Engineer: The target is an EndoU domain-containing protein from Pseudomonadota.

Target sequence: MVHEVGDIATSPSTKWYAQTGTGGVYTSKGDPAKWVAYEVRDGVRMRVVYQPATGKVITAFPDNAPIPPYKPIK

Starting antibody Fv: VH: EVQLVESGGGLVQPGGSLRLSCAASGFTFSRHNMHWVRQATGKGLEWVSGINLPNVTLYPDSVKGRFTISRENAKNSLYLQMNSLRAGDTAVYYCARIALFVFFNFYGMDVWGQGTTVTVSS VL: DIQMTQSPSTLSASVGDRVTITCRASQSVGSYLAWYQQKPGKAPKLLIYKASNLQSGVPSRFSGSGSGTEFTLTISSLQPDDFATYYCKQDNKRITFGQGTKVEIK

Predicted structure:
């Protein structure tokens, strides 16, 4: 699990979505934006929340719940 | 072995420019957030720039608009373009690596270079 | 920006002493606080990350504690190799270092 989170957070192939804000690094209020990814590693879909302004993974866990319609980040 | 080596320092007049480089080896450079930290003689450490994956650049107000951080992952290299230099920019400049997310709560600067000296003097 | 203030600025101690260095943040940084050791002419070395986690290869006499705005670095029994300058660093909002604490031989 720890290796999978690190790979997802650092991989250039990871597809990020805007959890907060509209796809930028900060929200309109100036708060650090959260980006979210759903990526499969070893048959497990992982949800990873990353904050590009700080370079930190905020939360990560296996998650098979329906994915909200987040806006893709380019 | 893991290594960072800075270069490009020198003597420059106020208002001048310099470009610093940091060559990385012994690790997967493209997977790490990277920073520049400076230290004036006899003074403390001061953060001057960072670049977070995938390519998010960060600056304190003291250098914003004058310094530009960039990286070339294919060349394992980090750069700092410094423009409009002032006497207060005189320092040793270090590049530093942020540890991998092996433990996703680990964000220390775990590898530093030896530093390169920038002197801004009339 | 978040200001980081260390105390004391200079500390004189003998081998075997228990040494405590404090770091205060102007606003909460949660647990996003690291400690670095620096010897003259050398780059800093990471000791403690995320307030209390010991970096690999660092002797167990080093420990960190605290959260929010107040943090401590403790050296349980000072050794000759520990005479150095110590810096705290927050990375909750941008990055700010404390001004440093020099630990000198008494």
């Amino acid at each position: 699990m720890v290796h999978e989170v690190g790979d997802i957070a650092t991989s250039p192939s990871t597809k990020w979505y805007a959890q907060t804000g509209t796809g930028g690094v900060y929200t309109s209020k100036g708060d650090p934006a959260k980006w979210v990814a759903y990526e499969v590693r070893d048959g497990v879909r992982m949800r990873v929340v990353y904050q590009p302004a700080t370079g930190k993974v905020i939360t990560a866990f296996p998650d098979n719940a329906p994915i909200p319609p987040y806006k893709p980040i380019k | 072995e893991v290594q960072l080596v800075e270069s490009g320092g020198g003597l420059v007049q106020p208002g001048g420019s310099l470009r610093l480089s940091c060559a990385a080896s012994g690790f997967t450079f493209s997977r790490h957030n990277m920073h520049w930290v400076r230290q004036a003689t006899g003074k403390g450490l001061e953060w001057v720039s960072g670049i977070n994956l995938p390519n998010v650049t960060l600056y304190p107000d003291s250098v914003k608009g004058r310094f530009t951080i960039s990286r070339e992952n294919a060349k394992n290299s980090l750069y700092l373009q410094m423009n409009s230099l002032r006497a207060g920019d005189t320092a040793v400049y270090y590049c530093a690596r942020i540890a991998l997310f092996v433990f996703f709560n680990f964000y220390g600067m775990d590898v530093w270079g030896q530093g390169t000296t920038v002197t801004v003097s009339s | 920006d978040i200001q980081m203030t260390q105390s004391p600025s200079t500390l004189s101690a003998s081998v075997g002493d228990r040494v405590t260095i404090t770091c205060r943040a102007s606003q909460s940084v949660g647990s996003y606080l690291a400690w670095y050791q620096q010897k003259p002419g050398k780059a800093p070395k990471l000791l403690i990350y995320k307030a209390s986690n010991l970096q690999s290869g660092v002797p167990s006499r080093f420990s960190g504690s605290g959260s929010g705005t107040e943090f401590t670095l403790t050296i349980s029994s000072l050794q000759p190799d520990d005479f150095a300058t110590y810096y705290c660093k927050q990375d909750n909002k941008r990055i700010t270092f404390g001004q440093g604490t020099k630990v000198e031989i008494k």

Analyst: Every structure and outcome here is a computed prediction, and none comes from a measurement.

Engineer: The first substitution is H:F103Y, with H: and L: marking the antibody's heavy and light chains, each numbered sequentially. H:Phe103, in CDR-H3, rests against the target's Val2. What does adding a hydroxyl do?

Analyst: Predicted binding is about the same, so the starting design stays. The tyrosine only grazes Val2, while H:Phe101 loses contact with the target's Thr10 and H:Phe104 with its Val57, apparently at little cost.

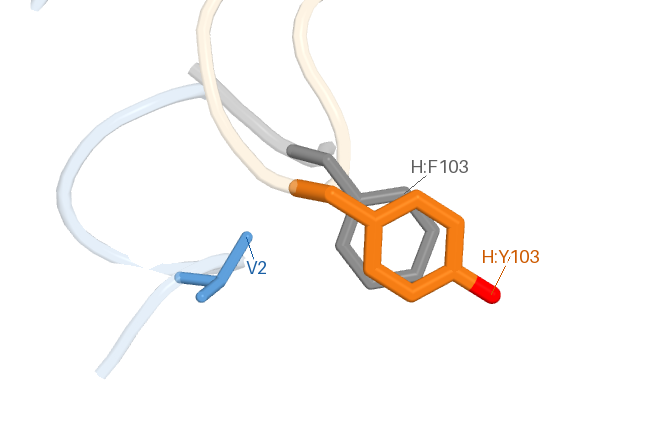
H:F103Y beside the target's Val2, with the old side chain gray, the new one orange and target residues blue. Throughout, dashed lines are the polar contacts of just the one model drawn; the text follows the consensus of the predictions, so the two can differ.

Engineer: H:Asn105, in the same loop, has no consistent contact with the target. How does H:N105G fare?

Analyst: It ranks about level and is not kept. The glycine just brushes the target's Val57, and the asparagine side chain seems to contribute little.

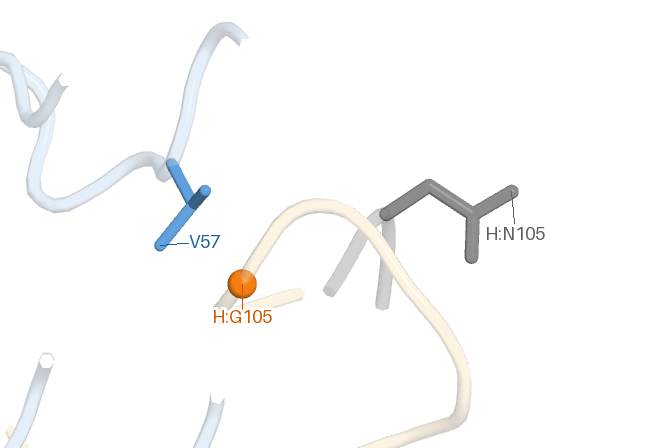
H:N105G near the target's Val57, with the old binder laid onto the new pose.

Engineer: What about H:F103S, which replaces the ring lying against the target's Val2 with a small polar group?

Analyst: Predicted binding hardly moves, and phenylalanine stays. Serine makes only glancing contact with Val2, and H:Leu100 now meets the target's Thr10. An aromatic ring looks dispensable here.

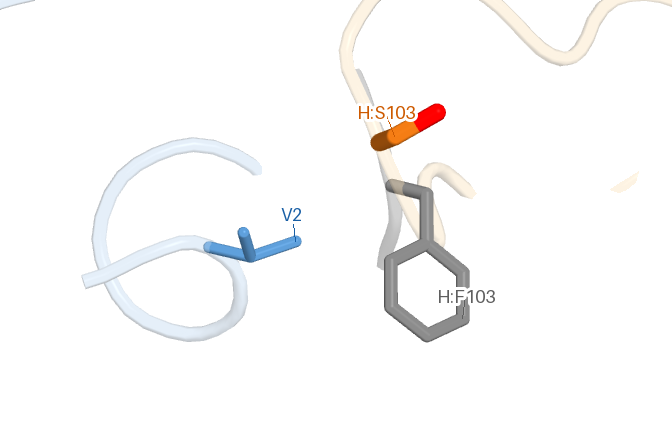
H:F103S shown with the target's Val2.

Engineer: In CDR-L3, L:Arg94 has no steady partner on the target. What happens with L:R94L?

Analyst: This design is predicted to bind better and becomes the best design so far. The leucine only skims the target's Tyr26, too little to explain the gain. Possibly a neutral, hydrophobic side chain suits that spot better than a long, charged one.

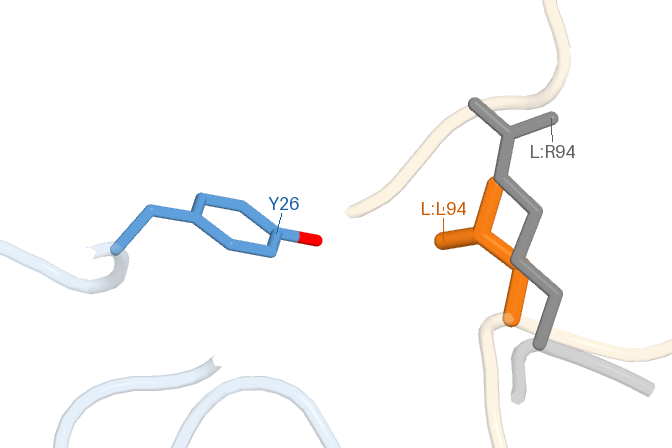
L:R94L next to the target's Tyr26.

Engineer: Building on that comes H:P54S in CDR-H2, where H:Pro54 lies against the target's Trp35. What is the effect?

Analyst: Predicted binding is far weaker, so proline stays. No reliable binding arrangement emerges, leaving no new contacts to interpret. Proline restricts the backbone and offers a nonpolar ring to tryptophan, and serine may give up both advantages.

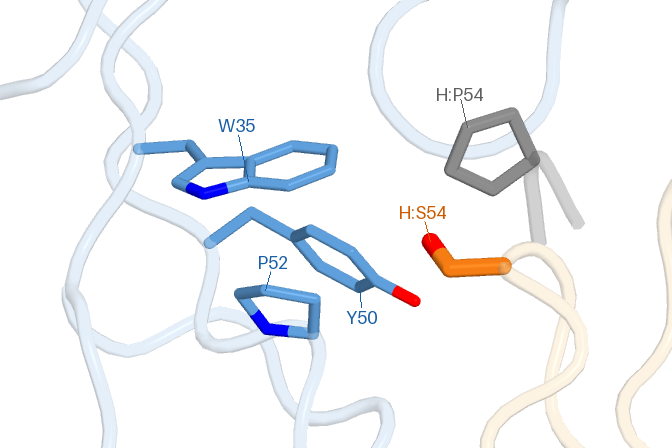
H:P54S with the target's Trp35, Tyr50 and Pro52.

Engineer: H:N52H and H:F103E come together. H:Asn52 hydrogen-bonds to the backbone of the target's Pro52 and sits against its Gly55, while H:Phe103 contacts its Val2. How does the pair do?

Analyst: It ranks higher, and both substitutions join L:R94L in the best design so far. H:His52 keeps the bond to Pro52, adds one to the Gly55 backbone, and lies against the target's Thr54 and Gly55. H:Glu103 scarcely reaches Val2. Histidine's ring can both hydrogen-bond and pack, which may suit this exposed backbone, but neither substitution is tested alone, so the credit cannot be divided.

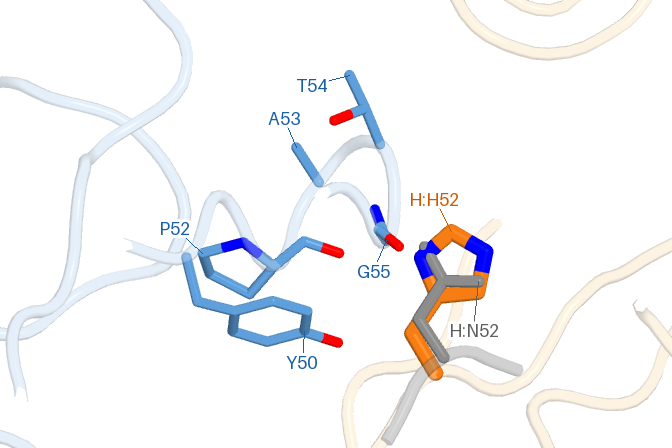
H:N52H among the target's Tyr50, Pro52, Ala53, Thr54 and Gly55.

Engineer: L:Tyr32, in CDR-L1, leans on the target's Lys56. What does L:Y32E do?

Analyst: Predicted binding is stronger, and the substitution is carried forward. Glutamate still packs against Lys56 and adds a salt bridge, while H:Asn33 picks up a hydrogen bond to the target's Gly55 backbone. The likely benefit is charge pairing, with L:Glu32 joining L:Asp91 around the positive lysine.

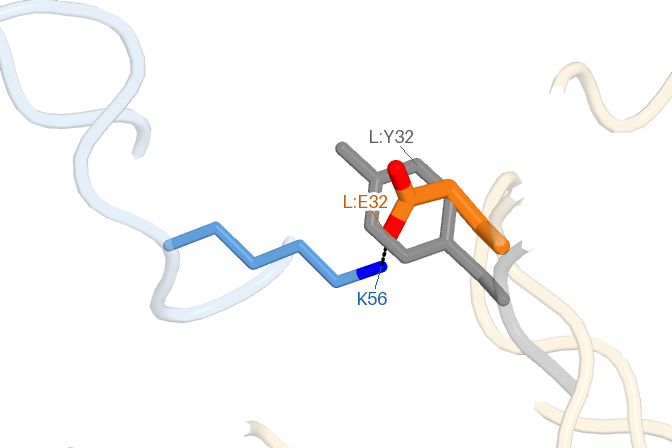
L:Y32E beside the target's Lys56.

Engineer: How about H:V56L with L:D91E? H:Val56 touches the target's Val25 and Pro52. L:Asp91 holds the target's Lys56 through packing, a salt bridge and a hydrogen bond from its own backbone.

Analyst: That design ranks far lower, and neither substitution is kept. Leucine retains the same partners, and glutamate keeps the packing and salt bridge but loses the backbone bond. H:Arg31 and H:Tyr107 lose their hydrogen bonds to the target's backbone at Asp7 and Val57, and H:Leu100 leaves its Thr10, though H:Phe101 gains contact with its Val2 and Val5. The longer side chains may shift a close fit, and either could be responsible.

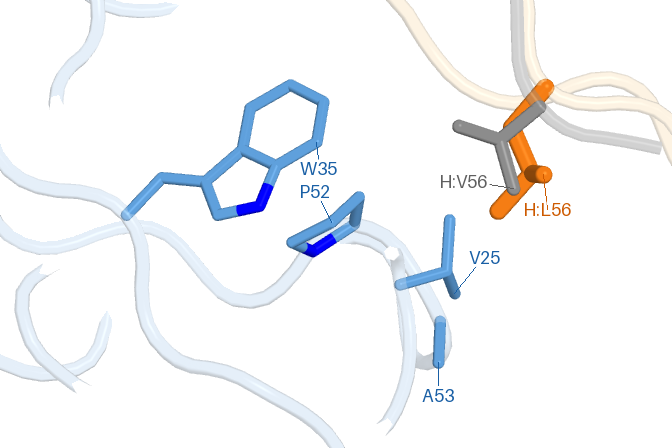
H:V56L with the target's Val25, Trp35, Pro52 and Ala53.

Engineer: H:P54A puts a methyl group where proline meets the target's Trp35. How does it compare?

Analyst: It is predicted to bind far worse than the best design so far. Alanine makes only faint contact with the target's Trp16 and Trp35. Neighboring H:Leu53 and H:Val56 gain packing, but H:Arg31 loses hydrogen bonds to the target's Asp7 and Thr10 and contact with its Ser11. Being small and nonpolar seems insufficient without proline's ring.

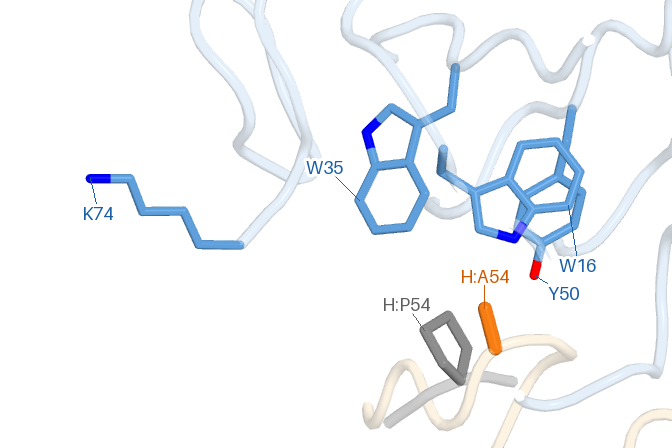
H:P54A near the target's Trp16, Trp35, Tyr50 and Lys74.

Engineer: In CDR-H3, H:V102M is paired with H:Y107D. H:Val102 has no lasting contact, while H:Tyr107 lies along the target's Lys56 and hydrogen-bonds to its Val57 backbone. What follows?

Analyst: Predicted binding is weaker, and the pair is dropped. Methionine grazes the target's Val2 and His3. Aspartate forms a salt bridge with Lys56 but gives up the tyrosine's packing and hydrogen bond. L:Asp91 also loses its backbone bond to Lys56, and the like-charged L:Lys50 comes close to that lysine. The new salt bridge probably cannot repay those costs, although methionine may share the blame.

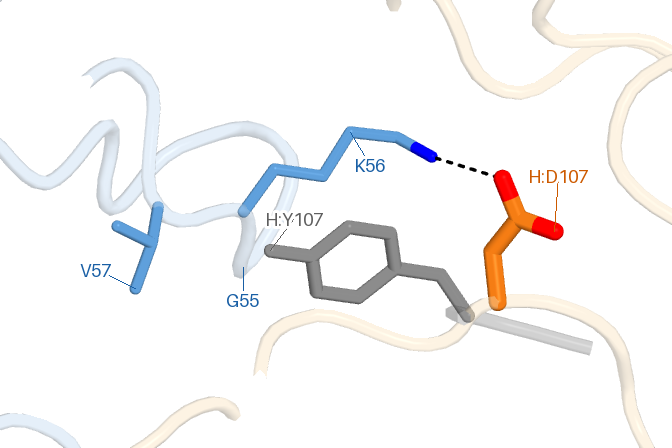
H:Y107D alongside the target's Gly55, Lys56 and Val57.

Engineer: What if the proline against the target's Trp35 becomes a large aromatic residue, as in H:P54W?

Analyst: The design ranks far lower and is set aside. Tryptophan spreads over the target's Thr10, Pro12, Trp16, Trp35 and Tyr50. However, H:Leu53 loses its backbone hydrogen bond to Tyr50, and H:Arg31 loses its bond to the target's Asp7 backbone and its contact with Ser11. Broader packing apparently cannot replace the loop shape that proline supports.

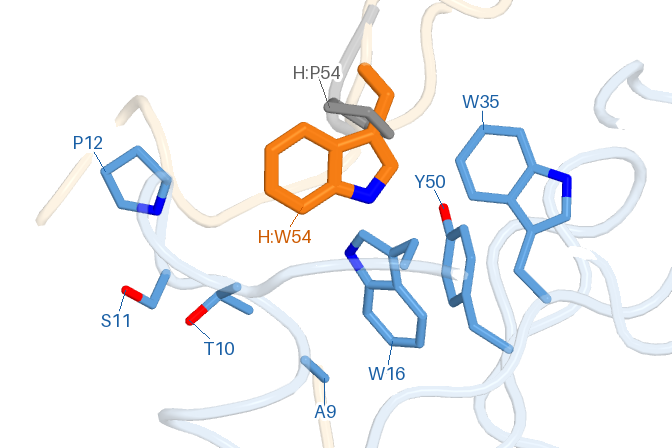
H:P54W amid the target's Thr10, Pro12, Trp16, Trp35 and Tyr50.

Engineer: H:Leu53 rests on the target's Thr10, and its backbone bonds to the target's Tyr50. What does H:L53H change?

Analyst: Predicted binding is much the same, so leucine remains. Histidine preserves both interactions, although H:Arg31 loses hydrogen bonds to the target's Asp7 and Thr10 and contact with its Ser11. The position may be tolerant because its hydrogen bond comes from the main chain. This also suggests that those arginine losses alone do not explain the earlier large drops.

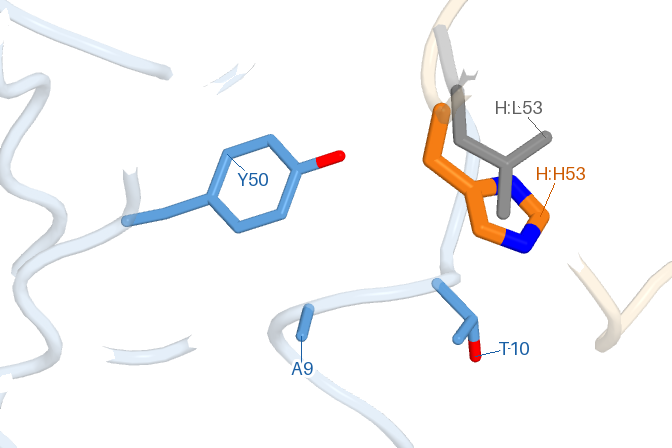
H:L53H with the target's Ala9, Thr10 and Tyr50.

Engineer: H:Asn33, in CDR-H1, hydrogen-bonds to the target's Gly55 backbone. How does the longer amide of H:N33Q do?

Analyst: It is predicted to bind worse, and asparagine stays. Glutamine keeps that bond, packs against Gly55 and adds a hydrogen bond to the target's Tyr50. These contacts do not explain the decline.

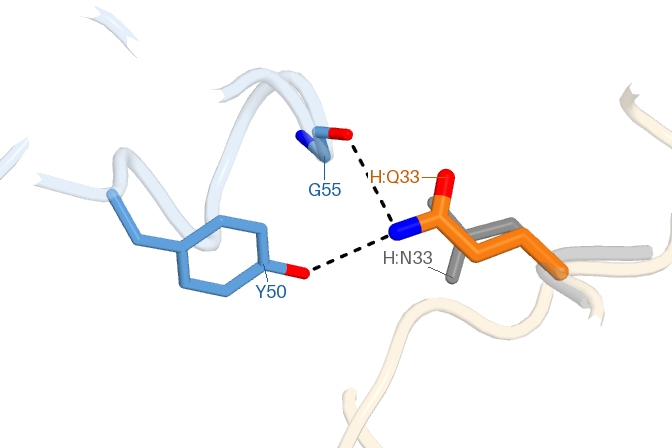
H:N33Q beside the target's Tyr50 and Gly55.

Engineer: H:P54D places an acid where proline contacts the target's Trp35. What is the result?

Analyst: Far weaker predicted binding rules it out, and the antibody cannot be placed on the target with confidence. Like the other replacements, aspartate lacks proline's backbone constraint, and its charge may be an added burden beside aromatic residues.

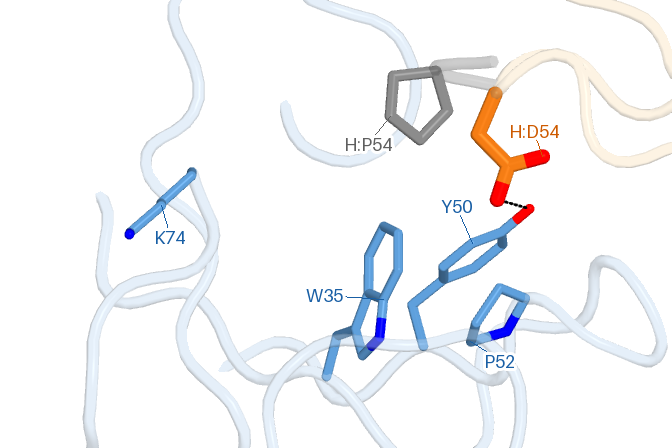
H:P54D near the target's Trp35, Tyr50, Pro52 and Lys74.

Engineer: H:His52 bonds to the target's backbone at Pro52 and Gly55 and packs against its Thr54 and Gly55. What about H:H52Q?

Analyst: That ranks far lower, so histidine is retained. Glutamine only brushes the target's Tyr50 and the stretch from Pro52 to Gly55, and H:Asn33 loses its bond to Gly55. A flexible amide seems unable to reproduce the ring's geometry.

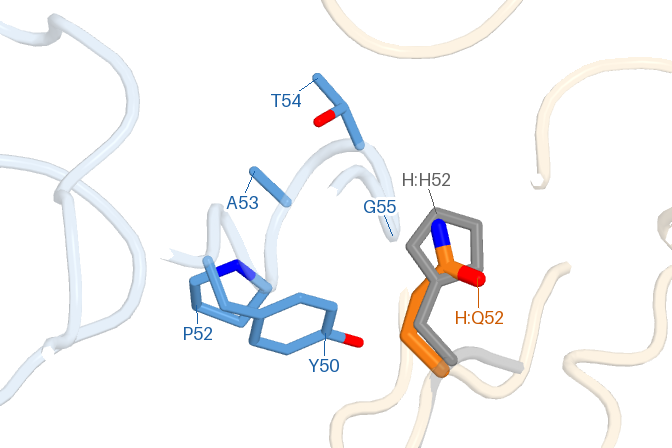
H:H52Q among the target's Tyr50, Pro52, Ala53, Thr54 and Gly55.

Engineer: H:Leu58, in CDR-H2, touches the target's Ala53. How does H:L58V fare?

Analyst: It ranks about the same and is not adopted. Valine still reaches Ala53, so either aliphatic side chain appears adequate.

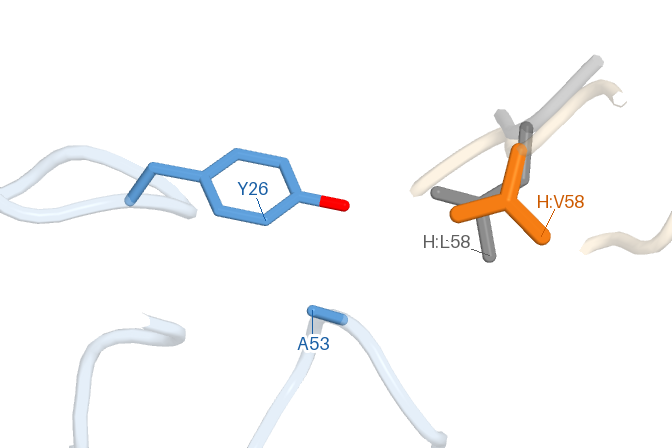
H:L58V with the target's Tyr26 and Ala53.

Engineer: Which design is best overall?

Analyst: The one carrying H:N52H, H:F103E, L:Y32E and L:R94L. It is predicted to bind far better than the start, and its interface is modeled with confidence.

Final sequence: VH: EVQLVESGGGLVQPGGSLRLSCAASGFTFSRHNMHWVRQATGKGLEWVSGIHLPNVTLYPDSVKGRFTISRENAKNSLYLQMNSLRAGDTAVYYCARIALFVEFNFYGMDVWGQGTTVTVSS VL: DIQMTQSPSTLSASVGDRVTITCRASQSVGSELAWYQQKPGKAPKLLIYKASNLQSGVPSRFSGSGSGTEFTLTISSLQPDDFATYYCKQDNKLITFGQGTKVEIK

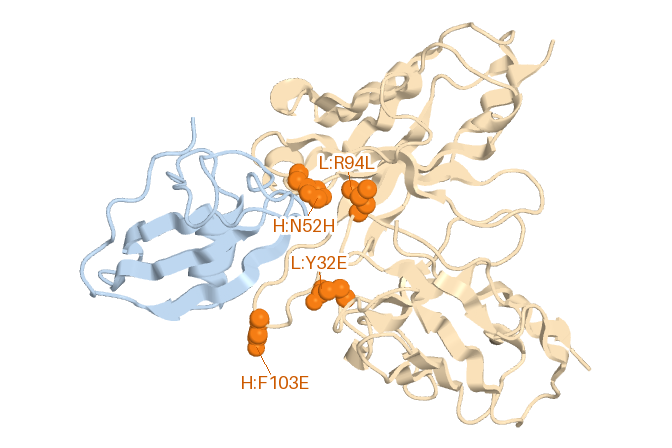
The whole final complex, with the target pale blue, the binder pale orange and side chains that differ from the start as orange spheres.

Engineer: What does this target want from a binder?

Analyst: The predictions favor a precisely shaped CDR-H2. H:Pro54 belongs against the target's Trp35, where serine, alanine, tryptophan and aspartate all rank far lower. The target's backbone from Pro52 to Gly55 is best met by the ring of H:His52 and the short amide of H:Asn33, with glutamine disfavored at both.

Around the target's Lys56, they favor the acids L:Glu32 and L:Asp91, together with H:Tyr107 for packing and a hydrogen bond to the target's backbone. Lengthening that aspartate or trading the tyrosine for another acid looks risky, though both changes appear only in pairs. Leucine is preferred to arginine at L:94, while H:53, H:58, H:103 and H:105 tolerate the alternatives tried. Above all, the predictions favor preserving this close fit over adding bulk to gain contacts.